Editing a minibinder against a DUF6916 protein

The target is a DUF6916 domain-containing protein from a Saprospiraceae bacterium, possibly just one domain of it.

Target sequence: MNIATFQELVGQEFKVTFSEEHEYMLTLAKVLEGNPIPELELEPYTLEFIGDVDSPVYSQGSFVVNHEKLGDMTLFLIPRQPDKNGIYYDCIVS

Starting binder, 85 residues: QNLLDLNALFGLPSITANGKSYTAMARKIGVDEDGTKAKFLVTIRVEVDDESYLYSMIVEFDTDETDTELEFEFEDETLTFTRVN

Predicted starting complex, target first:
């Protein structure tokens, strides 16, 4: 899945299943483009997801993430420091 | 050889130091010729004053030091990654 697919979906909600009966909607807030790594033919990027400030903060892990246009994906999410705007997760794709 | 060791994945839970916020991932991409060094693709997001920078690099670690944690020096910080798989 390439970076352009997610760039088209900035501002949209994704459903994240952190565990059974613990599903939350997170908003894709940004896509951060990294520098290419030619020797690996890779272009790393990072997805920033933001959840409601009143939601629990989950430890890093791989979780099923759903979007109606993409279906189910397994994404590795790493929590960042929350602030008054919400709870942040990074998904580093490389 | 354990299949999970071939695809080892490590994460850096968010840390903040000197006004910078760090999030990172390290993914095993191979071993060197004699198998004593493991090669990882390390990708780091640094956030300062609402600006983000993404760095990626290939880093070698001694293979026997990649069981549970990785330590990586970046910008005068020691970043400790935790294995997730």
């Amino acid at each position: 899945m390439n970076i352009a697919t997610f760039q088209e979906l900035v501002g949209q909600e994704f459903k994240v299943t952190f565990s059974e009966e613990h599903e939350y909607m997170l908003t894709l807030a940004k896509v951060l483009e990294g520098n290419p790594i030619p020797e690996l033919e890779l272009e790393p990027y990072t997805l920033e997801f933001i959840g409601d400030v009143d939601s629990p903060v989950y430890s890093q892990g791989s979780f099923v993430v759903n979007h109606e246009k993409l279906g189910d994906m397994t994404l590795f999410l790493i929590p960042r420091q929350p602030d008054k705007n919400g709870i942040y997760y990074d998904c580093i794709v490389s | 050889q354990n299949l999970l060791d071939l695809n080892a994945l490590f994460g850096l839970p968010s840390i903040t130091a000197n006004g910078k916020s760090y999030t990172a991932m390290a993914r095993k991409i191979g071993v060197d010729e004699d198998g004593t060094k493991a090669k990882f693709l390390v990708t780091i997001r640094v956030e300062v004053d609402d600006e983000s920078y993404l760095y990626s690099m290939i880093v070698e670690f001694d293979t026997d030091e990649t069981d549970t944690e990785l330590e990586f020096e970046f910008e005068d910080e020691t970043l400790t990654f935790t294995r997730v798989n």

The binder lays a face of β-strands across the target's strands and loops. Its Leu9, Met25 and Thr43 rest on the target's Phe76 and Ile92, while Ile29, Leu41 and Ile58 gather around the target's Leu40. Charged contacts lie alongside, including salt bridges from binder Arg45 to target Glu48 and Asp90. All structures and binding effects described here are computed, not measured. Each variant is built on the working design, the best so far, and compared with it.

1. What happens when L12A shortens a leucine in the binder's first strand? Result: The edit is predicted to be neutral. Leucine only grazes the target's Gln60 and Ile78, and alanine does the same, so the longer side chain seems to contribute little to the interface. The working design keeps Leu12.

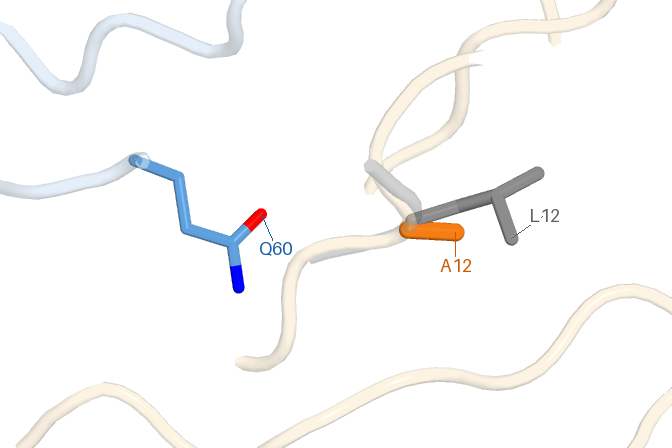
L12A beside target Gln60, with the old side chain in gray, the new one in orange and the target in blue. In every panel, a dashed line is a polar contact in that particular model; the text goes by what most predictions agree on, which may be fewer bonds.

2. How does A24G, which removes a methyl group from the third strand, affect the binder? Result: It is expected to enhance affinity. Neither residue does more than brush target Ile78 and Ile92, although binder Leu54 gains a contact with target Glu33 elsewhere. Glycine may let the strand settle differently, but the local contacts offer no clear explanation. A24G enters the working design.

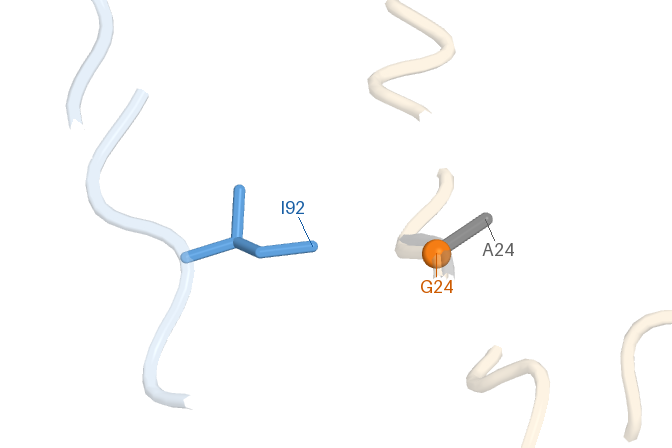
A24G, shown with target Ile92.

3. What follows from I58Y+T82H, which puts rings into the fifth and seventh strands? Result: This variant is a far poorer predicted binder, and no reliable bound arrangement emerges. Binder Ile58 had nestled against target Glu39 and Leu40, whereas Thr82 hardly reached target Gln60. Tyrosine may be too bulky for the isoleucine's place, but the histidine could also be responsible. Both edits are dropped.

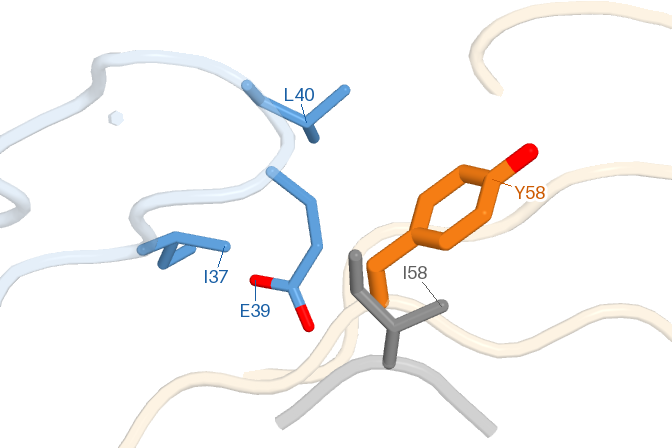
I58Y among target Ile37, Glu39 and Leu40.

4. What does F10K do by exchanging a first-strand aromatic ring for a positive charge? Result: It is expected to reduce affinity. Both side chains have only marginal contact with target Phe76, and binder Thr82 even gains a hydrogen bond to target Gln60. These contacts do not account for the decline; perhaps the ring supports the binder's own structure. Phe10 stays.

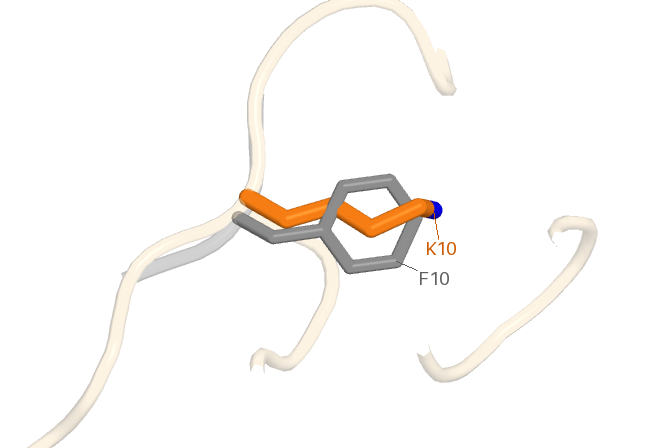
F10K, with no target residue near enough to be drawn.

5. How does the binder fare with L12I+R27Y, in the first and third strands? Result: The pair is predicted to be strongly deleterious. Ile12 remains at the fringe, like leucine. Tyr27 preserves arginine's hydrogen bond to the backbone of target Ser94 and also leans against that residue, while binder Leu54 loses target Glu33. Ser94 ends the modelled chain, so arginine's charge might suit a terminal carboxylate, but neither edit is tested alone. Neither is kept.

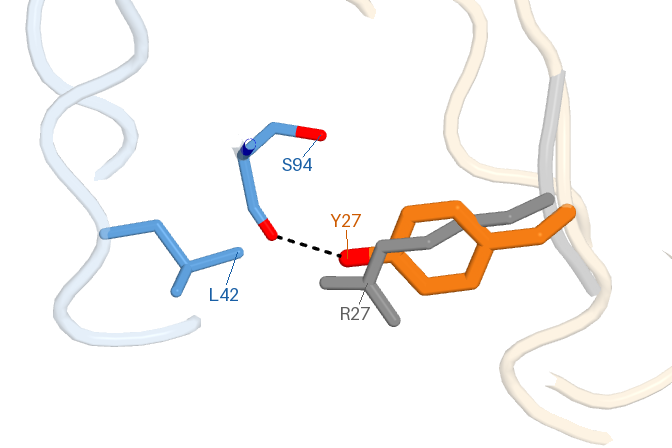
R27Y next to target Leu42 and Ser94.

6. What is the effect of T23Y, a larger hydroxyl-bearing side chain in the third strand? Result: It is expected to reduce affinity sharply. Binder Thr23 fits against target Ile78, Arg80 and Asp90 and hydrogen-bonds to Asp90. Tyrosine touches and hydrogen-bonds to Arg80 but gives up the other partners. Elsewhere, binder Glu47 comes close to the like-charged target Glu48. The site appears to suit a compact polar residue that can reach Asp90, and Thr23 remains.

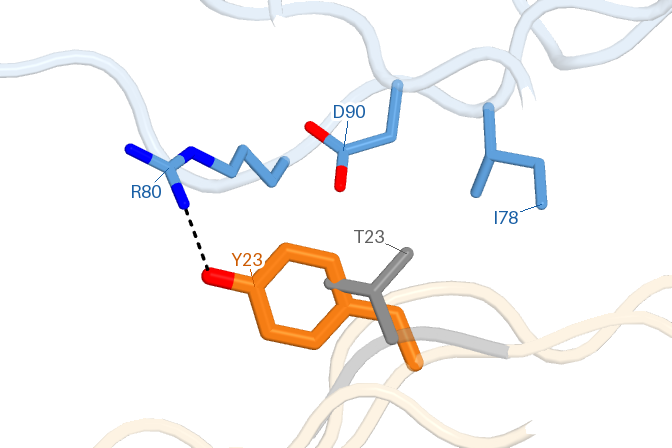
T23Y with target Ile78, Arg80 and Asp90.

7. What happens when S14P places proline in the loop after the first strand? Result: The variant is a much poorer predicted binder. In the working design, Ser14 lies against target Arg80 and hydrogen-bonds to the backbone of target Gln81. Proline touches target Pro79 and Arg80 but makes no such bond. With no backbone NH and a rigid ring, it probably keeps the loop from pairing with the target's backbone. The edit is discarded.

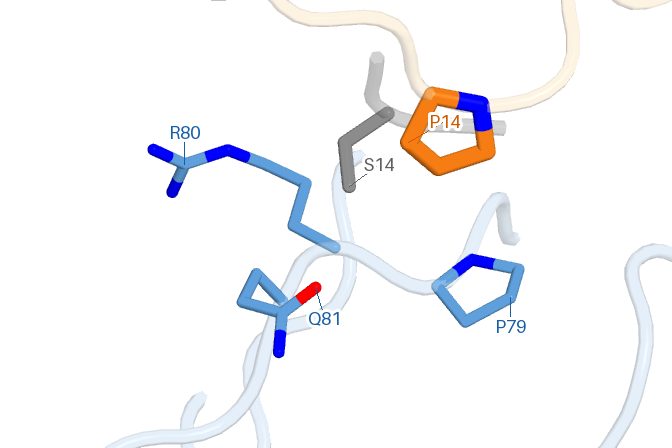
S14P alongside target Pro79, Arg80 and Gln81.

8. How does T43A, which trims a fourth-strand threonine, compare? Result: It is predicted to be neutral. Alanine still rests on target Ile92, suggesting that the hydroxyl is dispensable. Nearby contacts shift: binder Leu54 picks up target Pro44 and Ile92, while binder Leu41 lets go of target Leu40 and Ser94. These changes may offset one another. Thr43 is retained.

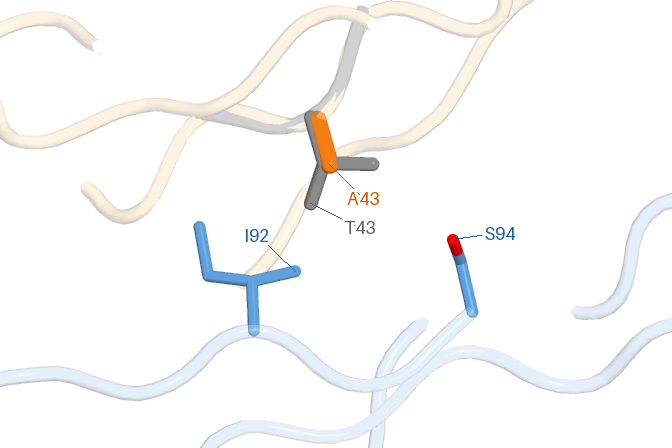
T43A near target Ile92 and Ser94.

9. What comes of R27Q+L54D, which removes a positive charge from the third strand and adds a negative one to the fifth? Result: The pair is expected to reduce affinity greatly, leaving no dependable model of the complex. Binder Arg27 had bonded to the backbone of target Ser94, and Leu54 had covered target Glu33, Gly34, Tyr45 and Thr46. Burying a carboxylate on that patch is plausibly costly, though the loss of arginine may matter too. The working design is unchanged.

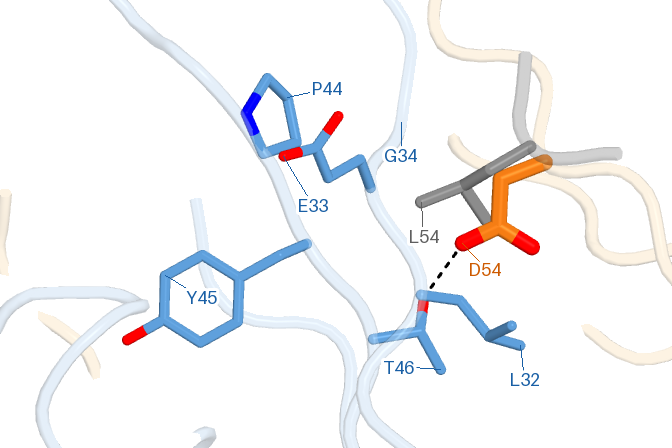
L54D facing target Leu32, Glu33, Gly34, Pro44, Tyr45 and Thr46.

10. What about S21E+S52D, which makes serines in the third and fifth strands acidic? Result: The combination is predicted to be beneficial. Ser21 scarcely met target Arg80, whereas Glu21 lies along it and hydrogen-bonds to the backbone of target Gln81. Asp52 keeps serine's contact with target Leu32 and adds a salt bridge to target Lys30, despite the like-charged target Glu48 nearby. Each acid sits by a basic residue, which may explain the gain, although their shares cannot be separated. Both are carried forward.

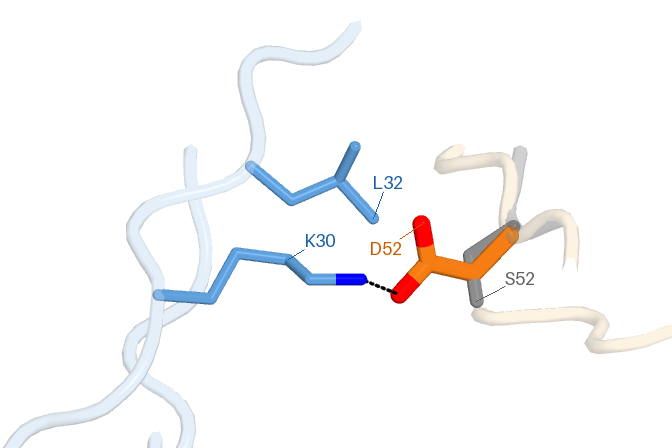
S52D beside target Lys30 and Leu32.

11. What does L54F do by enlarging a hydrophobic residue in the fifth strand? Result: It is predicted to be highly deleterious. Phenylalanine keeps target Glu33, Gly34, Tyr45 and Thr46 but trades Leu32 for Pro44. Binder Ser56 meanwhile loses both its backbone hydrogen bond to target Asn35 and its contact with Pro44. The ring seems to displace its neighbour, suggesting that shape matters here as well as hydrophobicity. Leu54 stays.

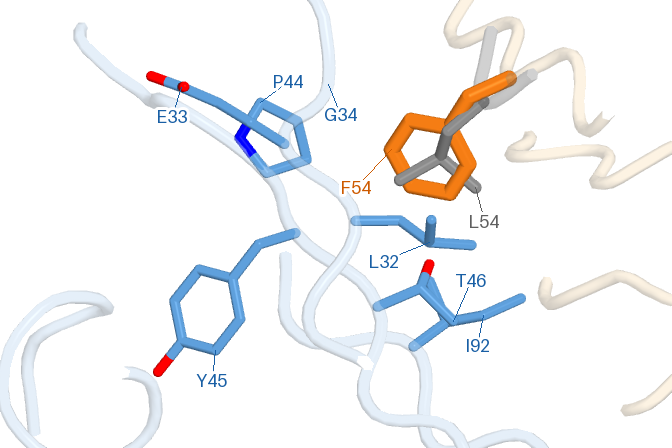
L54F amid target Leu32, Glu33, Gly34, Pro44, Tyr45, Thr46 and Ile92.

12. How does E21W+S56Q, with larger side chains in the third and fifth strands, turn out? Result: It is a far poorer predicted binder. Trp21 touches target Gln81 but lacks glutamate's hydrogen bond and its contact with target Arg80. Gln56 still meets target Ile37 and Pro44, yet the backbone bond to target Asn35 disappears. Binder Thr23 and Ile58 also lose target Ile78 and Ile37, respectively. Either edit could be disturbing the fit, and both are set aside.

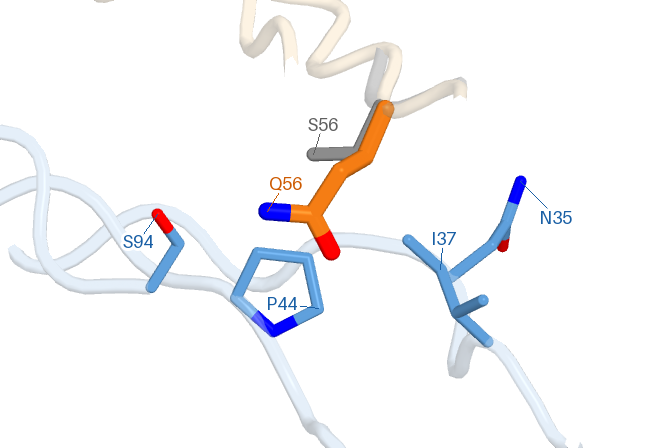
S56Q with target Asn35, Ile37, Pro44 and Ser94.

13. What happens with L12Q+R27N, which puts amides into the first and third strands? Result: A large drop in affinity is expected. Gln12 is as peripheral as leucine, while the short Asn27 hardly reaches target Ser94 and loses arginine's hydrogen bond. Binder Leu41 also slips off Ser94. Since alanine is tolerated at position 12, suspicion leans toward position 27, although glutamine could carry its own cost. Neither edit is adopted.

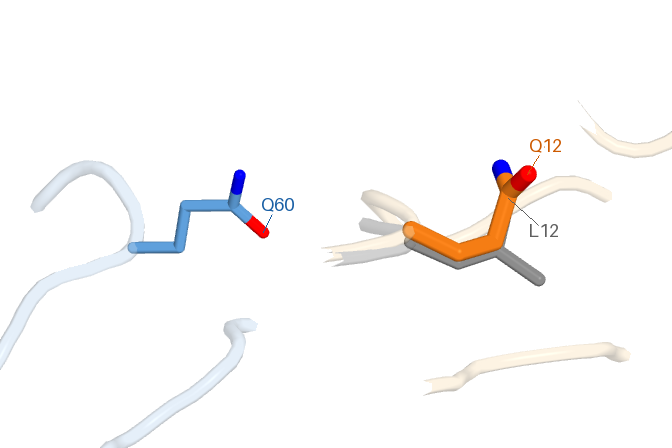
L12Q near target Gln60.

14. What is the effect of T23F+R45L, which makes positions in the third and fourth strands hydrophobic? Result: The pair is predicted to be severely deleterious. Phe23 contacts target Ile78, Arg80 and Asp90 but cannot make threonine's hydrogen bond to Asp90. Leu45 touches target Leu32 and Thr46 but forfeits arginine's salt bridges to target Glu48 and Asp90. A new salt bridge from binder Asp52 to target Arg80 evidently does not compensate. Leaving these acids without their polar partners is a likely cause, with the blame unresolved between the edits. Both are rejected.

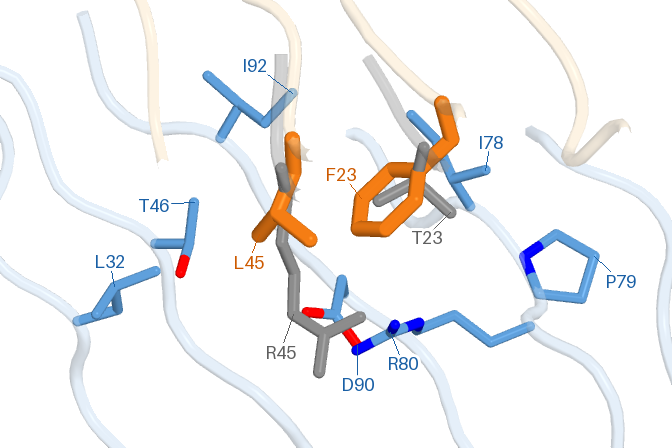
T23F+R45L with target Leu32, Thr46, Ile78, Pro79, Arg80, Asp90 and Ile92.

15. How does S14G+Y55H, in the loop after the first strand and in the fifth strand, compare? Result: This variant is a better predicted binder. Ser14 now only rests against target Arg80, whereas Gly14 makes a backbone-to-backbone hydrogen bond with target Pro79. Binder Thr16 gains a hydrogen bond to target Gln81. His55, like tyrosine, just skims target Asn35. A flexible loop that pairs with the target would fit the earlier proline outcome, but a contribution from histidine cannot be excluded. Both edits join the working design.

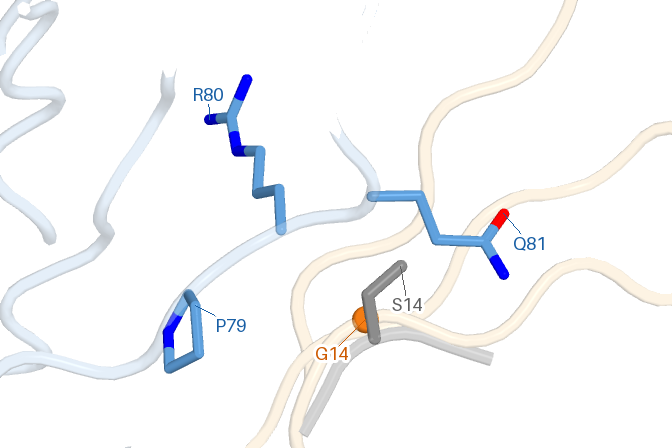
S14G alongside target Pro79, Arg80 and Gln81.

16. What follows from F10W+E21D, a larger ring in the first strand and a shorter acid in the third? Result: The pair is predicted to be neutral. Phe10 only grazed target Phe76, and Glu21 bonded to the backbone of target Gln81; neither replacement holds a consistent target contact. Binder Arg45 loses its salt bridge to target Asp90, while binder Thr82 gains a backbone hydrogen bond to target Gln60. Glutamate's bond therefore seems nonessential, unless other changes mask its loss. The edits are not kept.

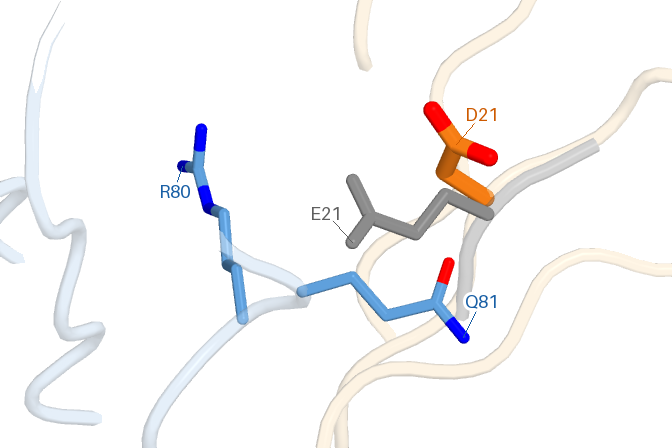
E21D near target Arg80 and Gln81.

The best design overall is variant 15, carrying S14G+S21E+A24G+S52D+Y55H. It is a far better predicted binder than the starting design, and its interface is modelled with confidence.

Final sequence: QNLLDLNALFGLPGITANGKEYTGMARKIGVDEDGTKAKFLVTIRVEVDDEDYLHSMIVEFDTDETDTELEFEFEDETLTFTRVN

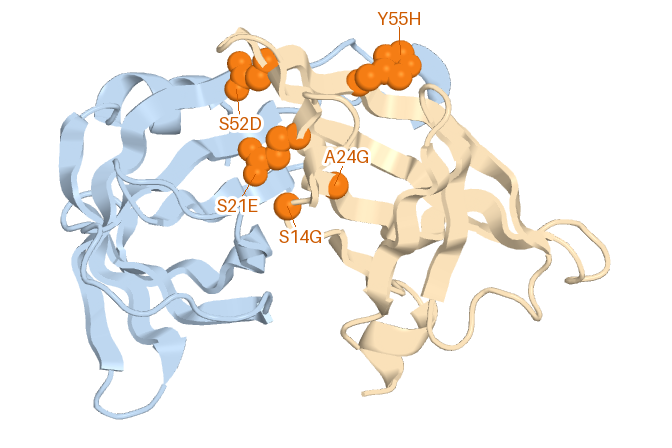
The final complex, with the target in pale blue, the binder in pale orange and side chains that differ from the start as orange spheres.

The predictions favor a binder that covers the target's hydrophobic patches with closely fitting side chains. Binder Leu9, Met25 and Val84 cover target Phe76, and Met25 and a small residue at position 43, threonine or alanine, meet target Ile92. Binder Ile29, Leu41 and Ile58 surround target Leu40, though several of these contacts are never tested directly. Position 54 does best with leucine, lying between target Leu32 and Tyr45.

Among the polar contacts, the predictions favor binder Thr23 and Arg45 facing target Asp90, Arg27 reaching target Ser94, and a small Ser56 whose backbone bonds to target Asn35. They also favor glycine at position 24 and, with support only from paired edits, glycine at 14 against target Pro79 and acids at 21 and 52 near target Arg80 and Lys30.

The clearest predicted liabilities are proline at 14, lysine at 10, tyrosine at 23 and phenylalanine at 54. Paired edits also caution against replacing Arg27 or Arg45, putting a charge at 54, or adding bulk at 21, 56 or 58.